Editing a minibinder against a UrcA family protein

The target is a UrcA family protein from Pseudomonadota.

Target sequence: MILSLILAFAVQEAPQDELNIEVVGRRLAAISATVSQGAGGKLGCALSETSGYAKLDEQLCRTATACVRKGARDSAGVKACIDKRKPALLADFKRSWRTGQ

Starting binder sequence: DEEEERLEREYKRKKEELLEELYGDPDRYVVEVFVEPDDDDGLIYFIGVKLSEDFRIAAEDLIEAVERIGLEVEEVNNFPNGWIFFPARRV

Co-folded model of the target and the binder:
Amino acid sequence: MILSLILAFAVQEAPQDELNIEVVGRRLAAISATVSQGAGGKLGCALSETSGYAKLDEQLCRTATACVRKGARDSAGVKACIDKRKPALLADFKRSWRTGQ
Amino acid sequence: DEEEERLEREYKRKKEELLEELYGDPDRYVVEVFVEPDDDDGLIYFIGVKLSEDFRIAAEDLIEAVERIGLEVEEVNNFPNGWIFFPARRV
């Protein structure tokens, strides 16, 4: 009987801390995205760190590559374009979170 | 309901197909597939592969595997936690 409680306790501790919307917002604000042409001639995005959520990380990268496709020509221009869109990315994440994702 | 069932079938089918194409020790990588509707009744697939620290596959080989299951890779996105994502569409 006691072993069952120990296993359940060990599973529940980590995910709730990672779901804090304020933490995600701070991570998103700090994340840098680098866009380059990589394997197979495809555009690629690399992030300086993860937000903790694969879909949000992927949306950030698609935003970054879209900025390059729309004509951002250097790293400062790409950064400015991405930074302009980060609030909308966070807002979309918050809506998904409230509706159960 | 019909759309949710379609997405679930596509997610499961493509994940299974990709796992077969990546033949190897399953302890050395994890595969994840997200599928979303696109603007014109199509689907966009976010194909993710996470490699263990001691295992390397060239990105070109991963792209070829995704393309062998009938998808065209649009991007190669590298994340610091070891995930590589390949947004892709049906050919």
């Amino acid at each position: 009987m006691i072993l069952s409680l120990i296993l359940a306790f060990a599973v529940q501790e980590a995910p709730q801390d990672e779901l804090n919307i304020e933490v995600v917002g701070r991570r998103l604000a700090a994340i840098s995205a680098t866009v380059s042409q990589g394997a197979g001639g495809k555009l690629g995005c690399a992030l300086s760190e993860t937000s903790g959520y694969a879909k949000l990380d992927e949306q950030l990268c698609r935003t970054a590559t879209a900025c390059v496709r729309k004509g951002a020509r250097d790293s400062a221009g790409v950064k400015a374009c991405i930074d302009k869109r980060k609030p909308a990315l966070l807002a979309d994440f918050k809506r998904s979170w409230r509706t159960g994702q | 309901d019909e759309e949710e069932e379609r997405l679930e079938r596509e997610y499961k089918r493509k994940k299974e197909e990709l796992l077969e194409e990546l033949y190897g020790d399953p302890d050395r990588y994890v595969v994840e597939v997200f599928v979303e509707p696109d603007d014109d009744d199509g689907l966009i697939y976010f194909i993710g592969v996470k490699l263990s620290e001691d295992f390397r596959i060239a990105a070109e080989d991963l792209i070829e595997a995704v393309e062998r299951i009938g998808l065209e890779v649009e991007e190669v996105n590298n994340f610091p936690n070891g995930w590589i994502f390949f947004p892709a569409r049906r050919v």

None of these binders was made or tested; all structures and binding outcomes are computed predictions.

Is predicted binding to the target diminished in the E74W mutant? Yes, it is diminished. Glu74, in a binder loop, forms a salt bridge with the target's Arg62. Tryptophan is bulky and neutral, so losing that charge pair may be the cost, though the mutant cannot be placed reliably on the target. The starting design remains the running best.

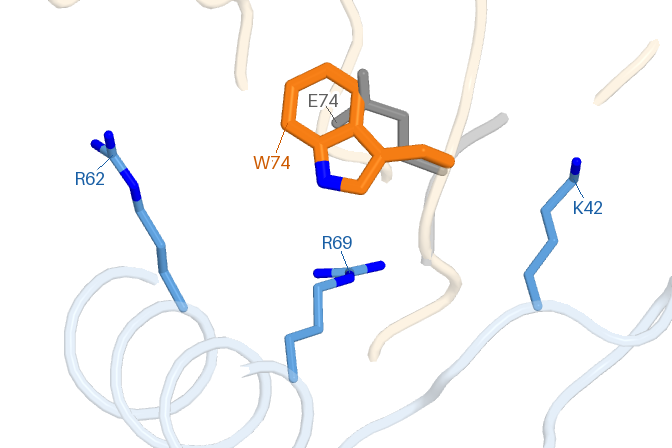
E74W, with the old side chain in gray, the new one in orange, and target residues Lys42, Arg62 and Arg69 in blue. Here and below, any dashes link polar atoms that lie close in one sampled model; the text counts only contacts that most of the models share.

Does N77Q compromise predicted binding relative to the running best? Yes, it does, and the edit is dropped. Asn77, on the binder's fourth strand, hydrogen-bonds to the target's Glu58 and Cys45 backbone and rests against Cys61. Glutamine carries the same amide one carbon farther out, which may misalign those bonds, but its modelled position is uncertain.

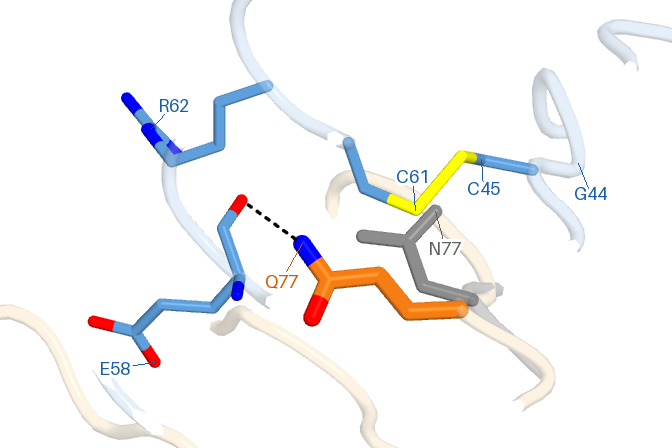
N77Q, with target residues Cys45, Glu58, Cys61 and Arg62.

Would you expect E60R to loosen this binder's hold on the target? No, the predicted hold is about the same. Glu60, in the binder's second helix, touches the target's Ala39, which has no charge to favor an acid over a base. That may explain the tolerance, although the mutant's placement is unclear. Glu60 stays.

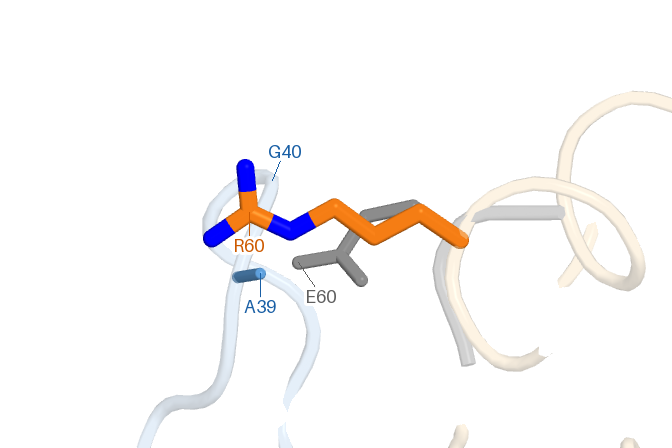
E60R, with target residues Ala39 and Gly40.

With F34Y, is the binder predicted to become less sticky toward the target? No, it is about equally sticky. Phe34, on the binder's first strand, only grazes the target's Ala54. Tyrosine lies against target Lys55, and binder Phe79 gains contact with target Glu58. These contacts bring no clear benefit, and the edit is not kept.

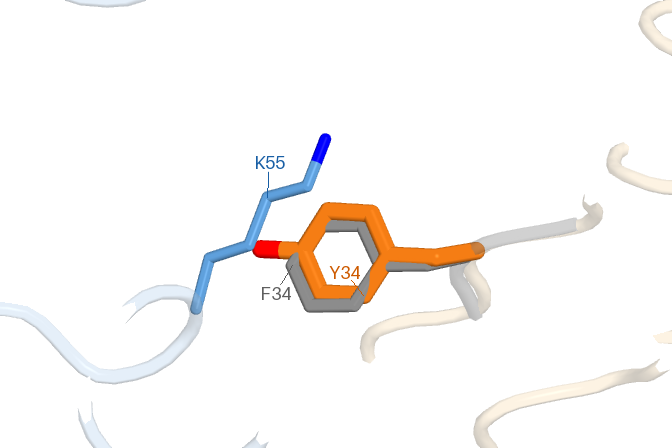
F34Y, with the old binder laid onto the new pose beside target residue Lys55.

Is computed binding diminished in the P80S mutant? Yes, it is diminished. Pro80, in the loop after the binder's fourth strand, nestles against the target's Leu47, Ser48 and Glu49. Serine gives no dependable model of the complex. Proline's ring probably supplies both a nonpolar surface and a stiffer backbone, and it is retained.

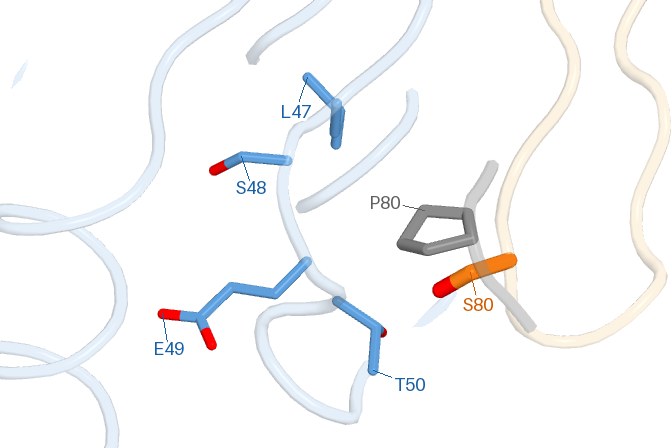
P80S, with target residues Leu47, Ser48, Glu49 and Thr50.

Does E75N compromise modelled binding relative to the running best? Yes, it compromises it. The binder's loop residue Glu75 forms salt bridges with the target's Arg62 and Arg69, and both touches and hydrogen-bonds to Thr65. Asparagine is shorter and uncharged, so it cannot make those bridges. This is a plausible cause, though the new contacts are unresolved. The edit is discarded.

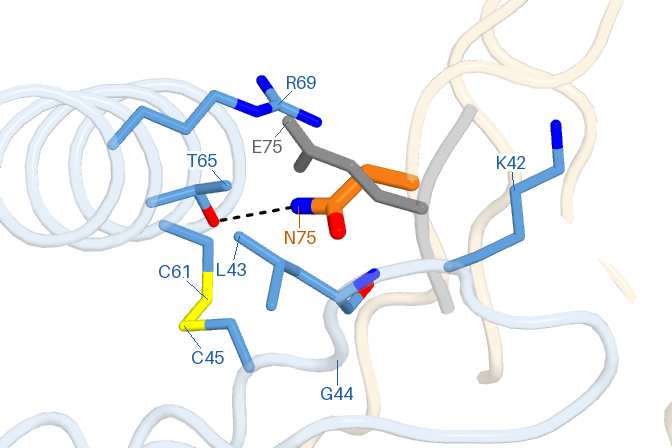
E75N, with target residues Leu43, Cys61, Thr65 and Arg69.

Would you expect E75R+N78H to loosen the binder's hold? Yes, the predicted hold loosens, and neither edit is kept. Arginine at binder position 75 puts a positive charge where glutamate paired with target arginines. Binder Asn78 makes backbone hydrogen bonds with the target's strand at Cys45 and Leu47, which histidine could in principle preserve. Repulsion is a reasonable suspect, but with paired edits and no trustworthy structure, the blame cannot be assigned.

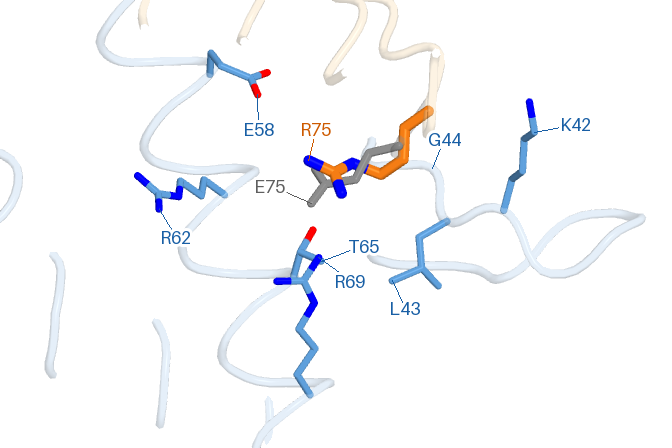
E75R, with target residues Glu58, Arg62, Thr65 and Arg69.

With E75L, is the binder predicted to become less sticky? Yes, less sticky. Leucine removes the like-charge pairing of binder Glu75 with target Glu58, but also forfeits the salt bridges and the side-chain hydrogen bond. No convincing bound arrangement emerges. Together with the asparagine result, this suggests that the negative charge matters here, and Glu75 stays.

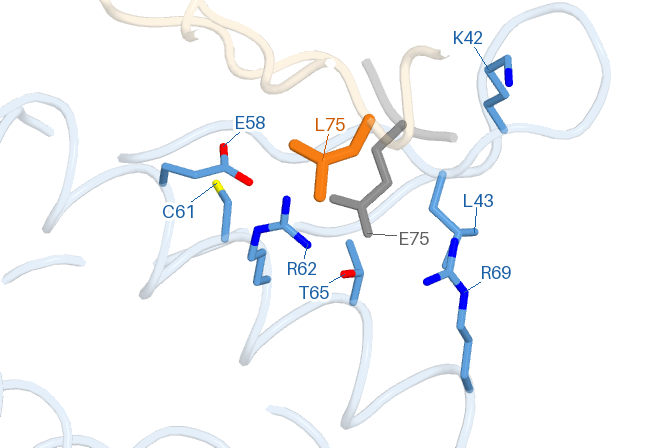
E75L, with target residues Glu58, Arg62, Thr65 and Arg69.

Is predicted binding diminished in the N77Y mutant? No; it is greatly enhanced. At binder position 77, tyrosine gives up asparagine's hydrogen bonds but lies against the target's Cys45, Glu58, Cys61 and Arg62, and hydrogen-bonds to the Arg62 backbone. The ring appears to fill the space between the target's strand and helix better than either amide could.

Elsewhere, binder Asp38 gains a salt bridge to target Arg62 as binder Glu74 loses its own, and binder Glu75 no longer sits close to target Glu58. The N77Y mutant becomes the running best.

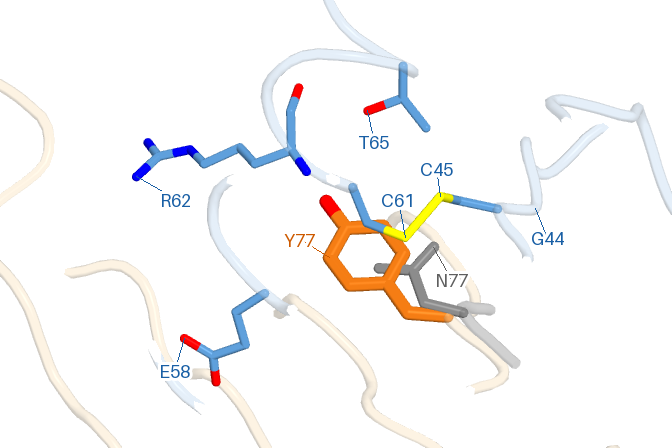
N77Y, with target residues Cys45, Glu58, Cys61 and Arg62.

Does F46I compromise predicted binding relative to the running best? No, it roughly matches it. Phe46, on the binder's second strand, contacts the target's Glu58 and Arg62, whereas isoleucine reaches only Glu58. Target Arg62 also loses both its salt bridge with binder Asp38 and its unfavorable proximity to binder Arg89, changes that may offset each other. Phe46 is retained.

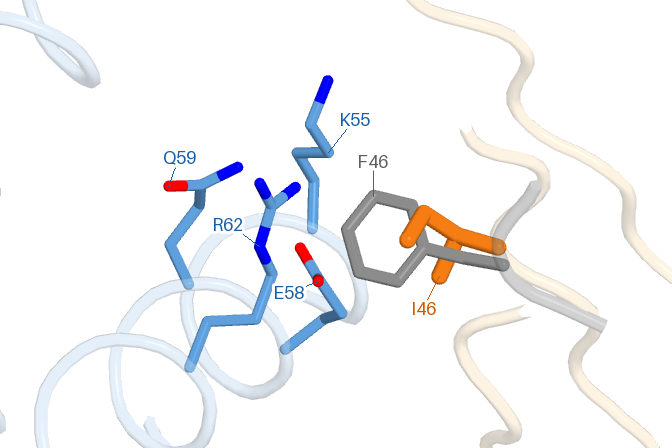
F46I, with target residues Lys55, Glu58, Gln59 and Arg62.

Would you expect I44W+V76K to loosen the binder's hold? Yes, the predicted hold loosens sharply, and both edits are dropped. In the running best, binder Ile44 leans on target Arg62 from the second strand, while binder Val76 on the fourth pairs its backbone with target Leu43 and Cys45. Tryptophan might crowd the helix, and lysine favors strands less than valine does. The mutant's docking is too uncertain to separate these possibilities.

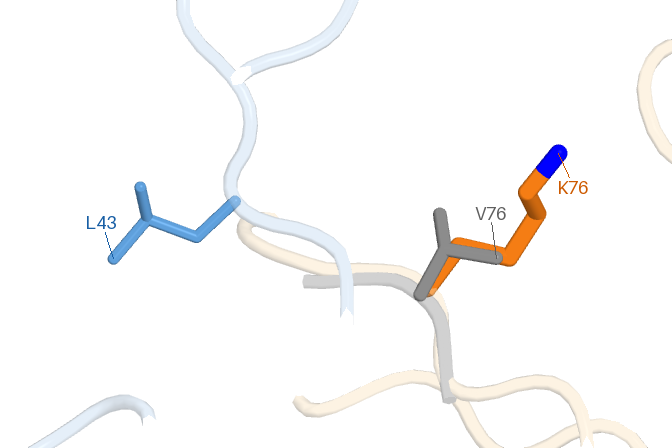
V76K, with target residue Leu43.

With V30E+F34D, is the binder predicted to become less sticky? No, it becomes stickier, and both edits join the running best. Both lie on the binder's first strand, where position 30 has no lasting target contact before or after. Phe34 had come to rest against the target's Ala54 and Glu58; Asp34 instead puts a negative charge near Glu58. Binder Glu36 also loses its salt bridge with target Lys55. These contacts do not explain the gain, and neither edit can be credited alone.

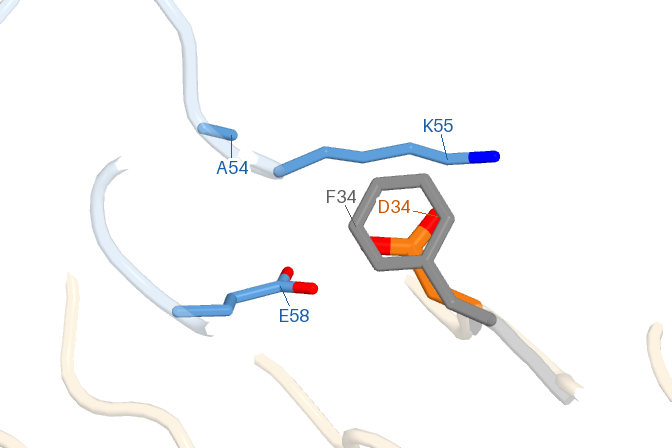
F34D, with target residues Ala54, Lys55 and Glu58.

Is modelled binding diminished in the D34F+Y77F mutant? Yes, it is diminished. Binder Phe34 regains its contacts with target Ala54 and Glu58. Binder Phe77 touches the same residues as tyrosine but lacks the hydroxyl to bond with the target's Arg62 backbone. That missing bond, the reversal at position 34, or both could be responsible. The running best is unchanged.

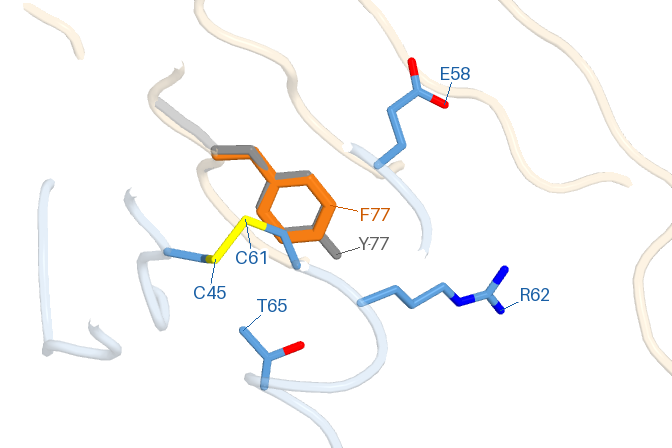
Y77F, with target residues Cys45, Glu58, Cys61 and Arg62.

Does A59T compromise predicted binding relative to the running best? No, it is an improvement, and it is carried forward. Ala59, in the binder's second helix, just brushes the target's Ala39, and threonine makes no persistent target contact. Binder Glu36 also loses a hydrogen bond to target Gln59, so the contacts leave this gain unexplained.

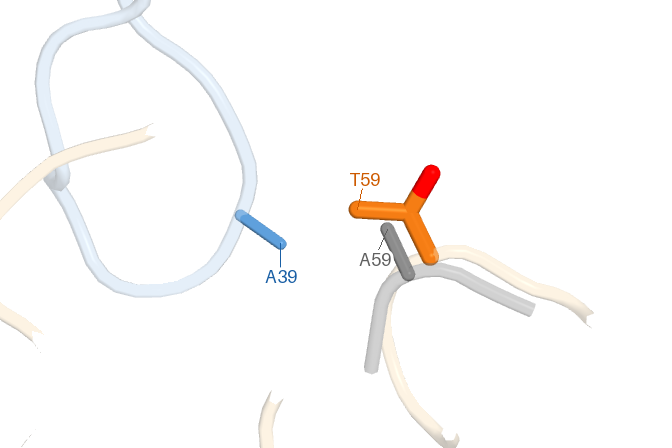
A59T, with target residue Ala39.

Would you expect Y77W+F85W to loosen the binder's hold? Yes, the computed hold loosens greatly. Binder Trp77 keeps tyrosine's packing partners but loses the hydrogen bond to the target's Arg62 backbone. On the binder's fifth strand, Trp85 meets target Glu58 as phenylalanine did. Target Arg62 switches its salt bridge from binder Asp38 to Glu36, and binder Asp34 stops resting against target Lys55 and Glu58. The larger rings may together disturb the fit along the helix. Neither is kept.

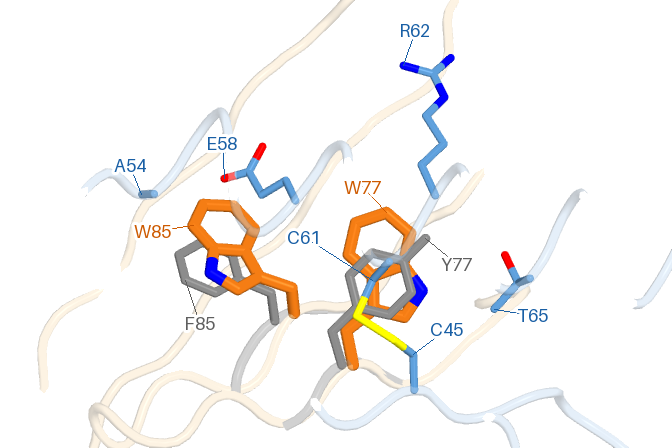
Y77W+F85W, with target residues Cys45, Glu58, Cys61 and Arg62.

With F46E+Y77F, is the binder predicted to become less sticky? Yes, far less sticky. Binder Glu46 gains a salt bridge with target Arg62 but presses a negative charge against target Glu58, where phenylalanine was neutral. Binder Phe77 loses both the bond to the target's Arg62 backbone and the contact with Glu58. Together these costs seem to outweigh the new salt bridges, including those from binder Asp34 and Glu36 to target Lys55. Both edits are discarded.

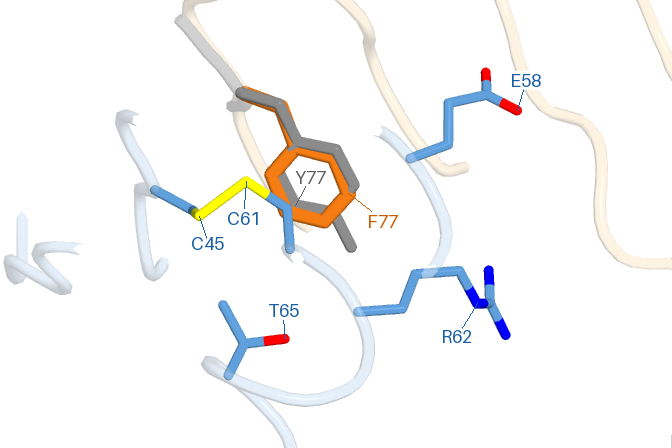
Y77F as part of F46E+Y77F, with target residues Cys45, Glu58, Cys61 and Arg62.

The best design overall carries V30E+F34D+A59T+N77Y and is predicted to bind far better than the starting design.

Final binder sequence: DEEEERLEREYKRKKEELLEELYGDPDRYEVEVDVEPDDDDGLIYFIGVKLSEDFRIATEDLIEAVERIGLEVEEVYNFPNGWIFFPARRV

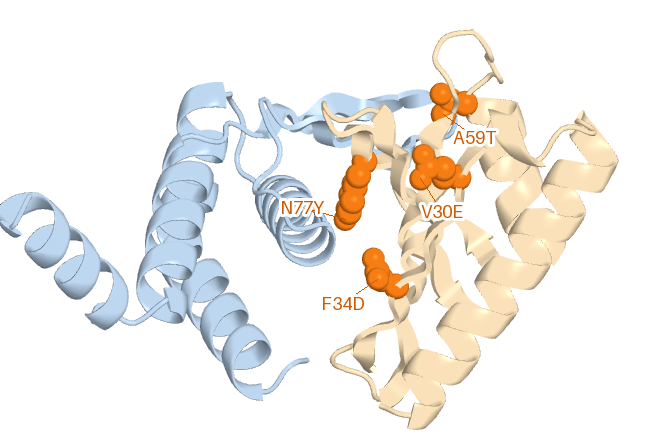
The whole final complex, with the target in pale blue, the binder in pale orange, and side chains that differ from the start as orange spheres.

What does this target want from a binder? The predictions favor a binder strand whose backbone, at Val76 and Asn78, pairs with the target's strand at Leu43 and Cys45. Above all they favor tyrosine at binder position 77, with its ring between the target's strand and helix and its hydroxyl reaching the Arg62 backbone. They also favor glutamate at binder position 75, facing target Thr65 and Arg69, and proline at 80, which joins Phe79 against target Leu47. Binder position 46 accepts either phenylalanine or isoleucine. The V30E+F34D pair and A59T are favored too, for reasons the contacts do not reveal.

The predictions argue against removing the charge at binder position 75, and against tryptophan at 74, glutamine at 77 or serine at 80. Phenylalanine or tryptophan at 77, tryptophan at 44 or 85, lysine at 76 and glutamate at 46 also call for caution, though each fares poorly here only as one of a pair of edits.